Engineer: The target is a bacterial calcineurin-like phosphoesterase domain-containing protein: MVYFIADTHFGEENIRLYENRPFVDITEMDNVLQKRWNSRVNQQDTIYVLGDFGANGQEKEILAQLNGRKFLVKGNHDIQTNQYYRDCGFMEVYDYPIIFKDFWILSHEPLYVNTNMPYANIFGHVHNSPIFKTYSNQHYCVSVERTQYAPISFDEIIMTIQKSNNS

The starting design is an 84-residue minibinder: MRKIASKEEILESAKELWKFVLENHVAGFAPYKVNENTNIFILASKRGVIFIAPNKNGLIGQKPAKTFEEIEKALEEVLEEIKK

What does the site look like?

Analyst: The binder's strands lay F29, P31, F41, L43 and I50 across a largely hydrophobic target surface comprising Y96, P97, I99, I105, L111, M117 and Y119. Binder A27, S45 and R47 hydrogen-bond to the target's backbone. All structures and binding effects here are computed estimates, not measurements.

Engineer: Should R47K go into affinity maturation?

Analyst: No, it is predicted to undermine binding severely. The binder's loop arginine hydrogen-bonds to the backbone of target K74 and forms a salt bridge with E109. Lysine yields no reliable pose, suggesting that positive charge alone is insufficient.

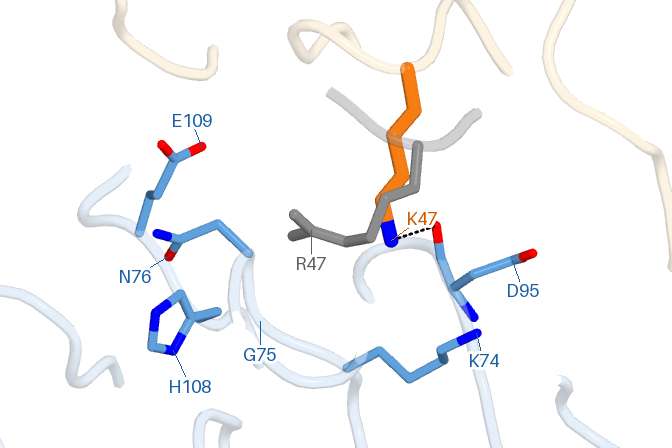
R47K near target K74, D95 and E109, with the old side chain gray, the new one orange and target residues blue. The close-ups each come from a single predicted structure, whose polar contacts are dashed; the text counts only contacts that most of the models share.

Engineer: Is my colleague right that A27E with R47E binds more poorly?

Analyst: Yes, far more poorly in the prediction, with no dependable placement. Both original loop residues contact target E109, so two new carboxylates could be repelled, though their effects cannot be separated.

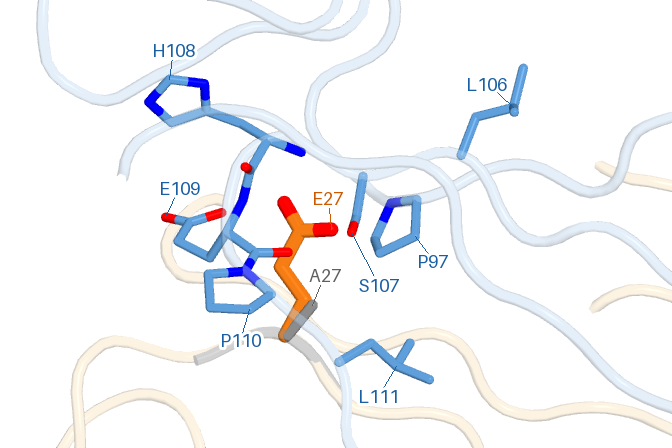
A27E laid onto the earlier pose, near target E109, P110 and L111.

Engineer: Is the I50L variant a weaker or stronger partner?

Analyst: Stronger, as modelled, so it becomes the incumbent. Both side chains reach from the third strand to target Y96, and leucine's different branching may fit the ring better. Binder P31 gains target Y119, while some contacts disappear, including binder R47's salt bridge to E109.

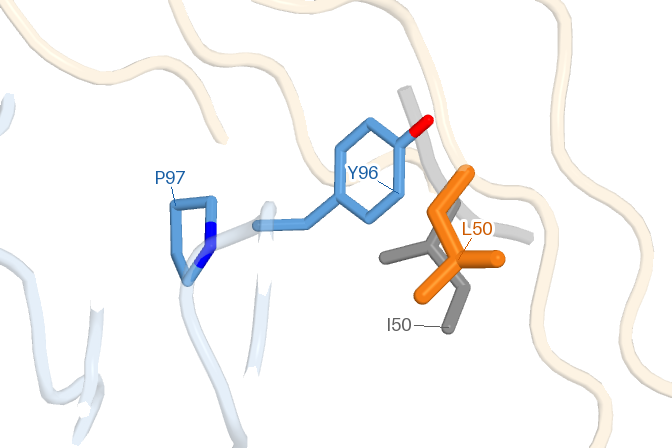
I50L beside target Y96 and P97.

Engineer: Is L43Q better, worse or the same as the incumbent?

Analyst: Much worse, by prediction. The second-strand leucine rests against target P97, whereas the glutamine variant has no clear pose. A polar amide probably suits this greasy patch poorly.

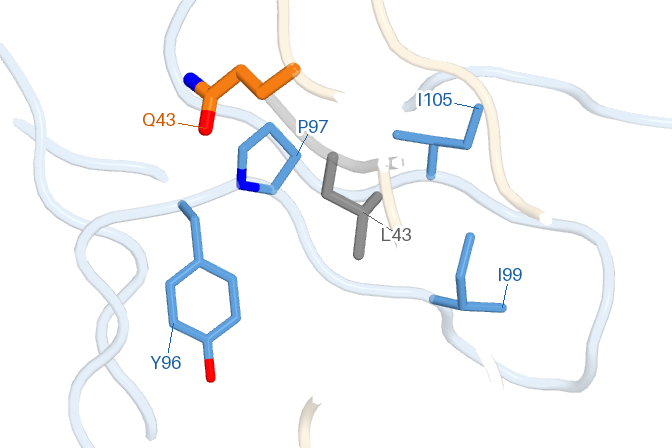
L43Q among target P97, I99 and I105.

Engineer: Does F29V with S45Y leave binding intact?

Analyst: No, predicted binding drops sharply, and the pose is uncertain. First-strand F29 contacts target I99, I105, L111, M117 and Y119, while second-strand S45 hydrogen-bonds to the backbone of target D95. Valine may leave a cavity, tyrosine may crowd the backbone, or both.

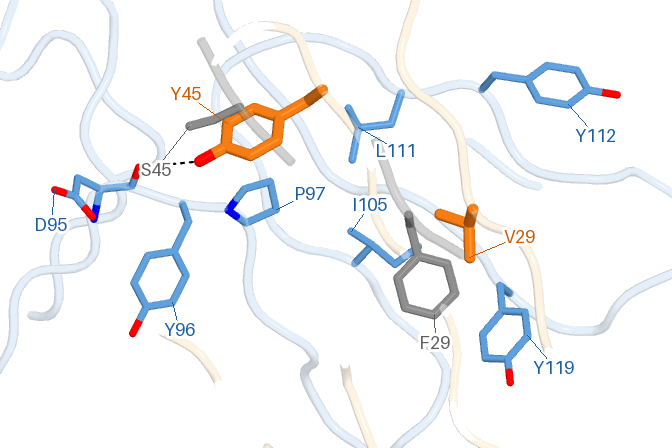
F29V and S45Y with target D95, I105, L111 and Y119.

Engineer: Should V49R be carried forward?

Analyst: No, it is expected to damage binding badly. The third-strand valine only grazes target Y96, and the arginine variant cannot be placed reliably. The contacts do not explain so large a loss.

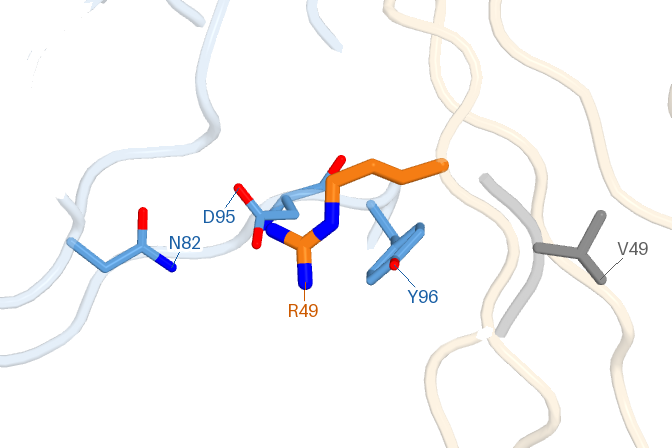
V49R laid onto the earlier pose, near target N82, D95 and Y96.

Engineer: My colleague suspects L50F weakens binding. Is that true?

Analyst: Yes, the computed loss is large. Leucine sits against target Y96, while phenylalanine gives no trustworthy pose. Since isoleucine and leucine both fit, the ring may be too bulky.

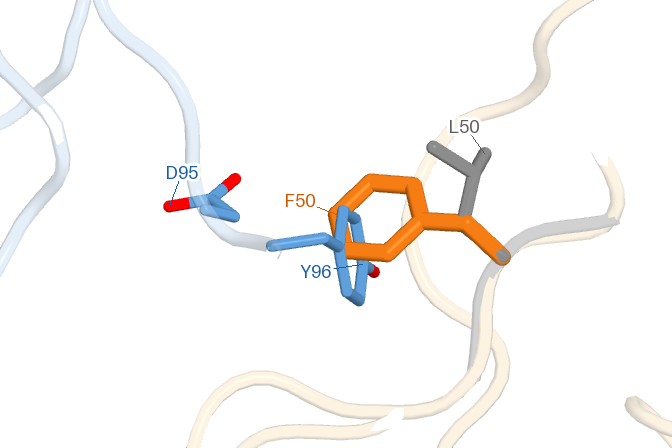
L50F laid onto the earlier pose, beside target D95 and Y96.

Engineer: Does F41V make a weaker or stronger partner?

Analyst: Far weaker, according to the prediction. The second-strand phenylalanine covers target I99 and Y119, but valine merely brushes Y119. Binder R47 regains its salt bridge with target E109, apparently without making up for the lost hydrophobic coverage.

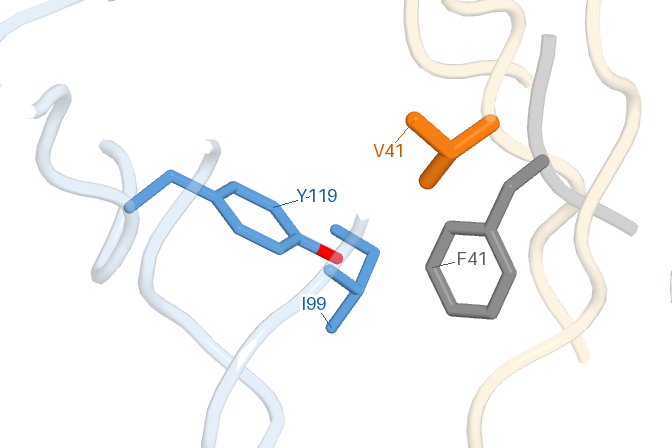
F41V opposite target I99 and Y119.

Engineer: How does R47D compare with the incumbent?

Analyst: Predicted binding is much worse, with no settled pose. Arginine hydrogen-bonds to the backbones of target K74 and D95. Aspartate is short, lacks those donors and presumably faces repulsion from D95.

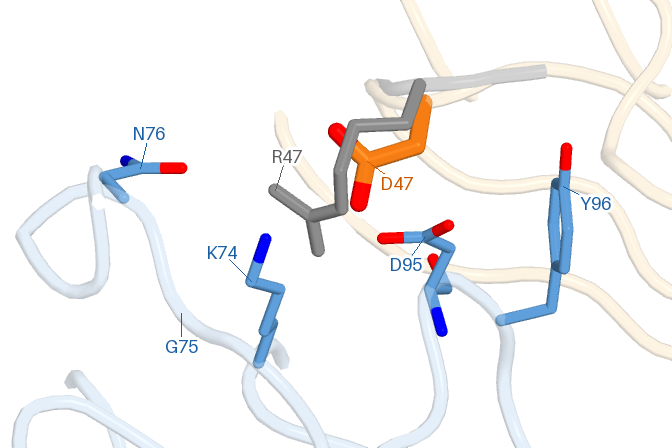
R47D laid onto the earlier pose, near target K74, G75 and D95.

Engineer: Does binding survive F29R, P31I and L50F together?

Analyst: No, it is predicted to be heavily impaired, and no convincing complex emerges. F29R puts charge into the hydrophobic patch, and P31I replaces a first-strand proline lying against target M117 and Y119. L50F is already unfavorable alone, so the others' shares are unknown.

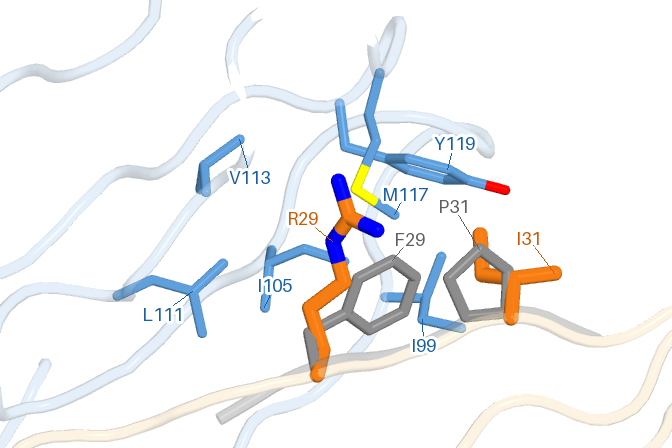
F29R and P31I laid onto the earlier pose, near target I105, L111, M117 and Y119.

Engineer: Should V26A, A27K and I82L go into affinity maturation?

Analyst: No, modelled binding falls steeply and the pose changes. In the binder's loop, A26 loses valine's light contacts. K27 gains a salt bridge to target E109 but loses alanine's backbone bond to P110 and packing against L111. Helical position 82 makes no lasting contact either way. The new ion pair may not compensate for a displaced loop.

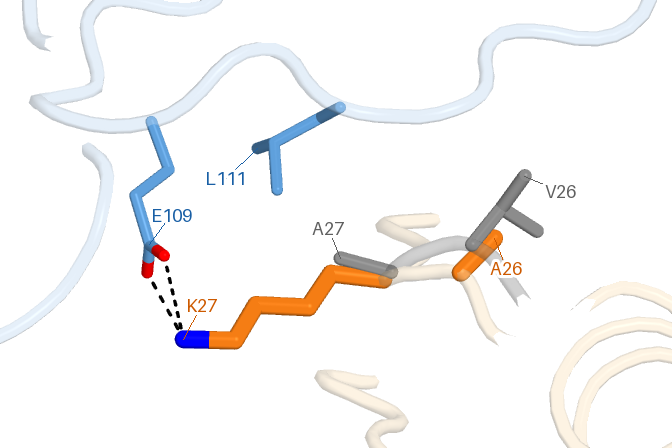
A27K and V26A near target E109 and L111, with the old binder laid onto the new pose.

Engineer: Does V26L with L59I bind more poorly, as my colleague thinks?

Analyst: No, it is predicted to bind more strongly, and both replacements join I50L in the incumbent. Leucine packs against target P110, which valine only skims, and binder L43 regains target I99. Loop position 59 has no steady target contact before or after, making V26L the likelier contributor, though it is not isolated.

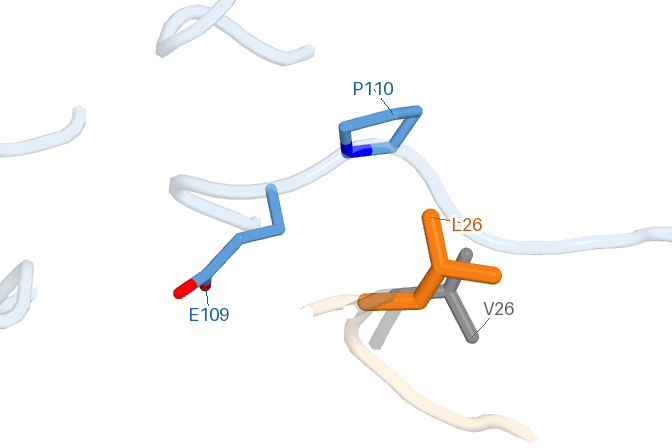
V26L beside target E109 and P110.

Engineer: Is the R47Y variant weaker or stronger?

Analyst: Much weaker in the prediction, with no credible pose. Like lysine and aspartate, tyrosine probably cannot reproduce arginine's reach and hydrogen bonding to the target backbone at K74 and D95.

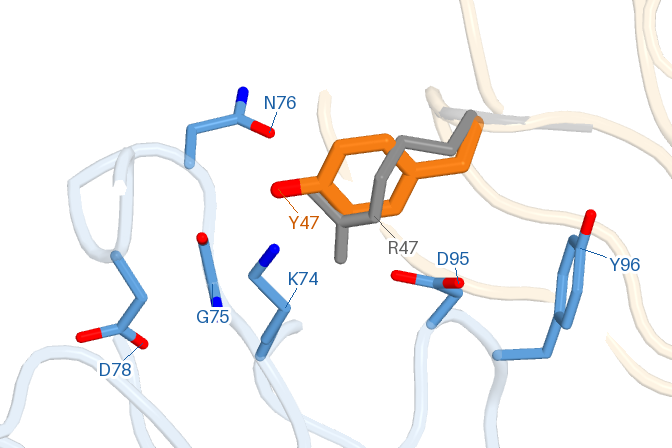
R47Y laid onto the earlier pose, near target K74, N76 and D95.

Engineer: Is the combination of A44V, I52E and P54R better, worse or the same?

Analyst: Far better, as computed, and all three enter the incumbent. On the third strand, neither I52 nor P54 holds a steady target contact. Now R54 lies against target I99 and forms a salt bridge with D102, while E52 brushes I99. Second-strand position 44 just touches target P97 either way. R54 plausibly helps by extending the interface, but no variant tests it alone.

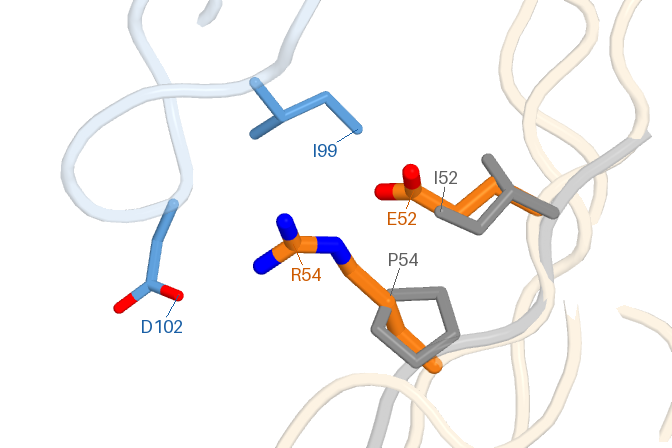
P54R and I52E with target I99 and D102.

Engineer: Does E52F leave binding intact?

Analyst: No, it greatly impairs predicted binding. Phenylalanine presses against target I99 and Y119, where glutamate only grazes I99. However, binder F41 loses I99, P31 loses Y119, and R47 loses its backbone bond to D95. The ring may be competing with established contacts.

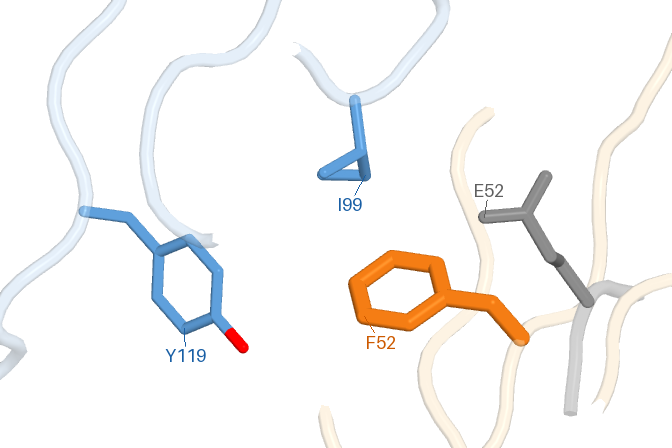
E52F beside target I99 and Y119.

Engineer: Should L26F with V49T be kept?

Analyst: No, the pair is expected to weaken binding. F26 keeps target P110 and adds Y112, but neighboring binder A27 loses target L111. T49 skims target Y96 as valine does. Either a shifted loop or a more polar strand could be responsible.

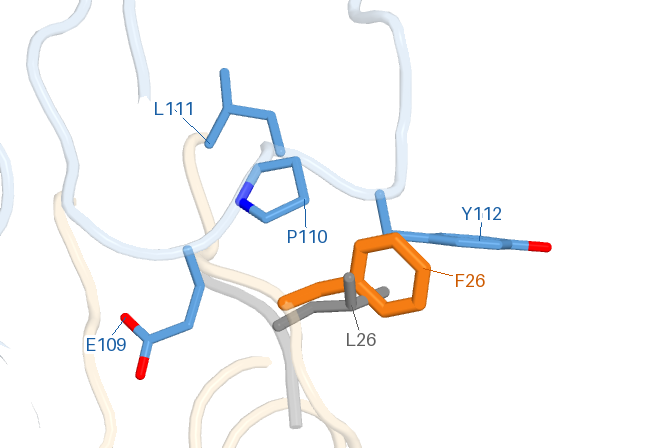
L26F near target P110, L111 and Y112.

Engineer: My colleague expects L26H to bind more poorly than the incumbent. Do you agree?

Analyst: No, predicted binding is comparable, and leucine stays. Histidine retains target P110 and also reaches Y112, with no apparent benefit from the extra contact.

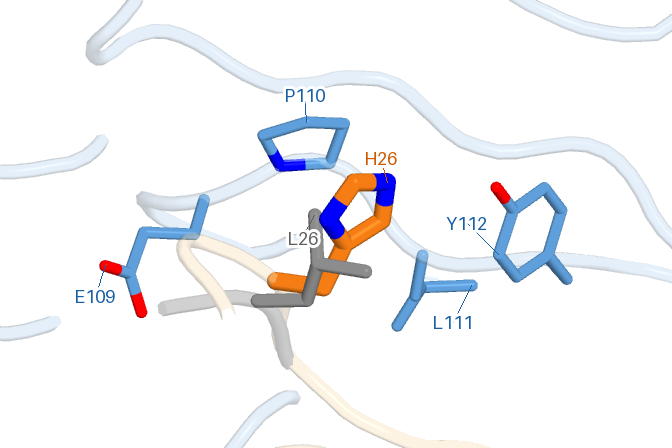
L26H near target P110 and Y112.

Engineer: Which design is best overall?

Analyst: The one carrying V26L, A44V, I50L, I52E, P54R and L59I: MRKIASKEEILESAKELWKFVLENHLAGFAPYKVNENTNIFILVSKRGVLFEARNKNGIIGQKPAKTFEEIEKALEEVLEEIKK

It is predicted to bind far better than the start, with a confidently modelled interface.

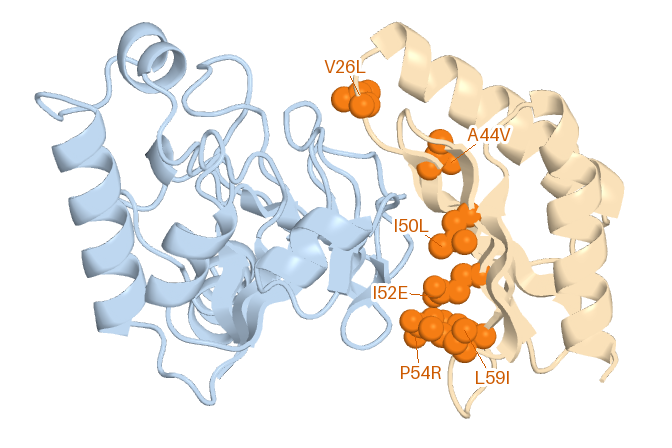
The final complex, with the target pale blue, the binder pale orange and side chains that differ from the start as orange spheres.

Engineer: What does this target want from a binder?

Analyst: The predictions favor a hydrophobic center, with binder F29 and F41 supplying aromatic rings, and P31 and L43 completing the cover over target P97, I99, I105, L111, M117 and Y119. Leucine suits binder position 50 against target Y96, and leucine or histidine suits position 26 against P110.

Around that center, they favor arginine at 47 for the target backbone at K74 and D95. Less certainly, because the evidence comes from combined replacements, they favor small A27 and S45 for backbone hydrogen bonds, and R54 facing target D102.

They argue against replacing R47, shrinking F41, making L43 polar, putting arginine at 49, or adding phenylalanine at 50 or 52. New contacts appear most useful when they leave the existing packing and backbone bonds in place.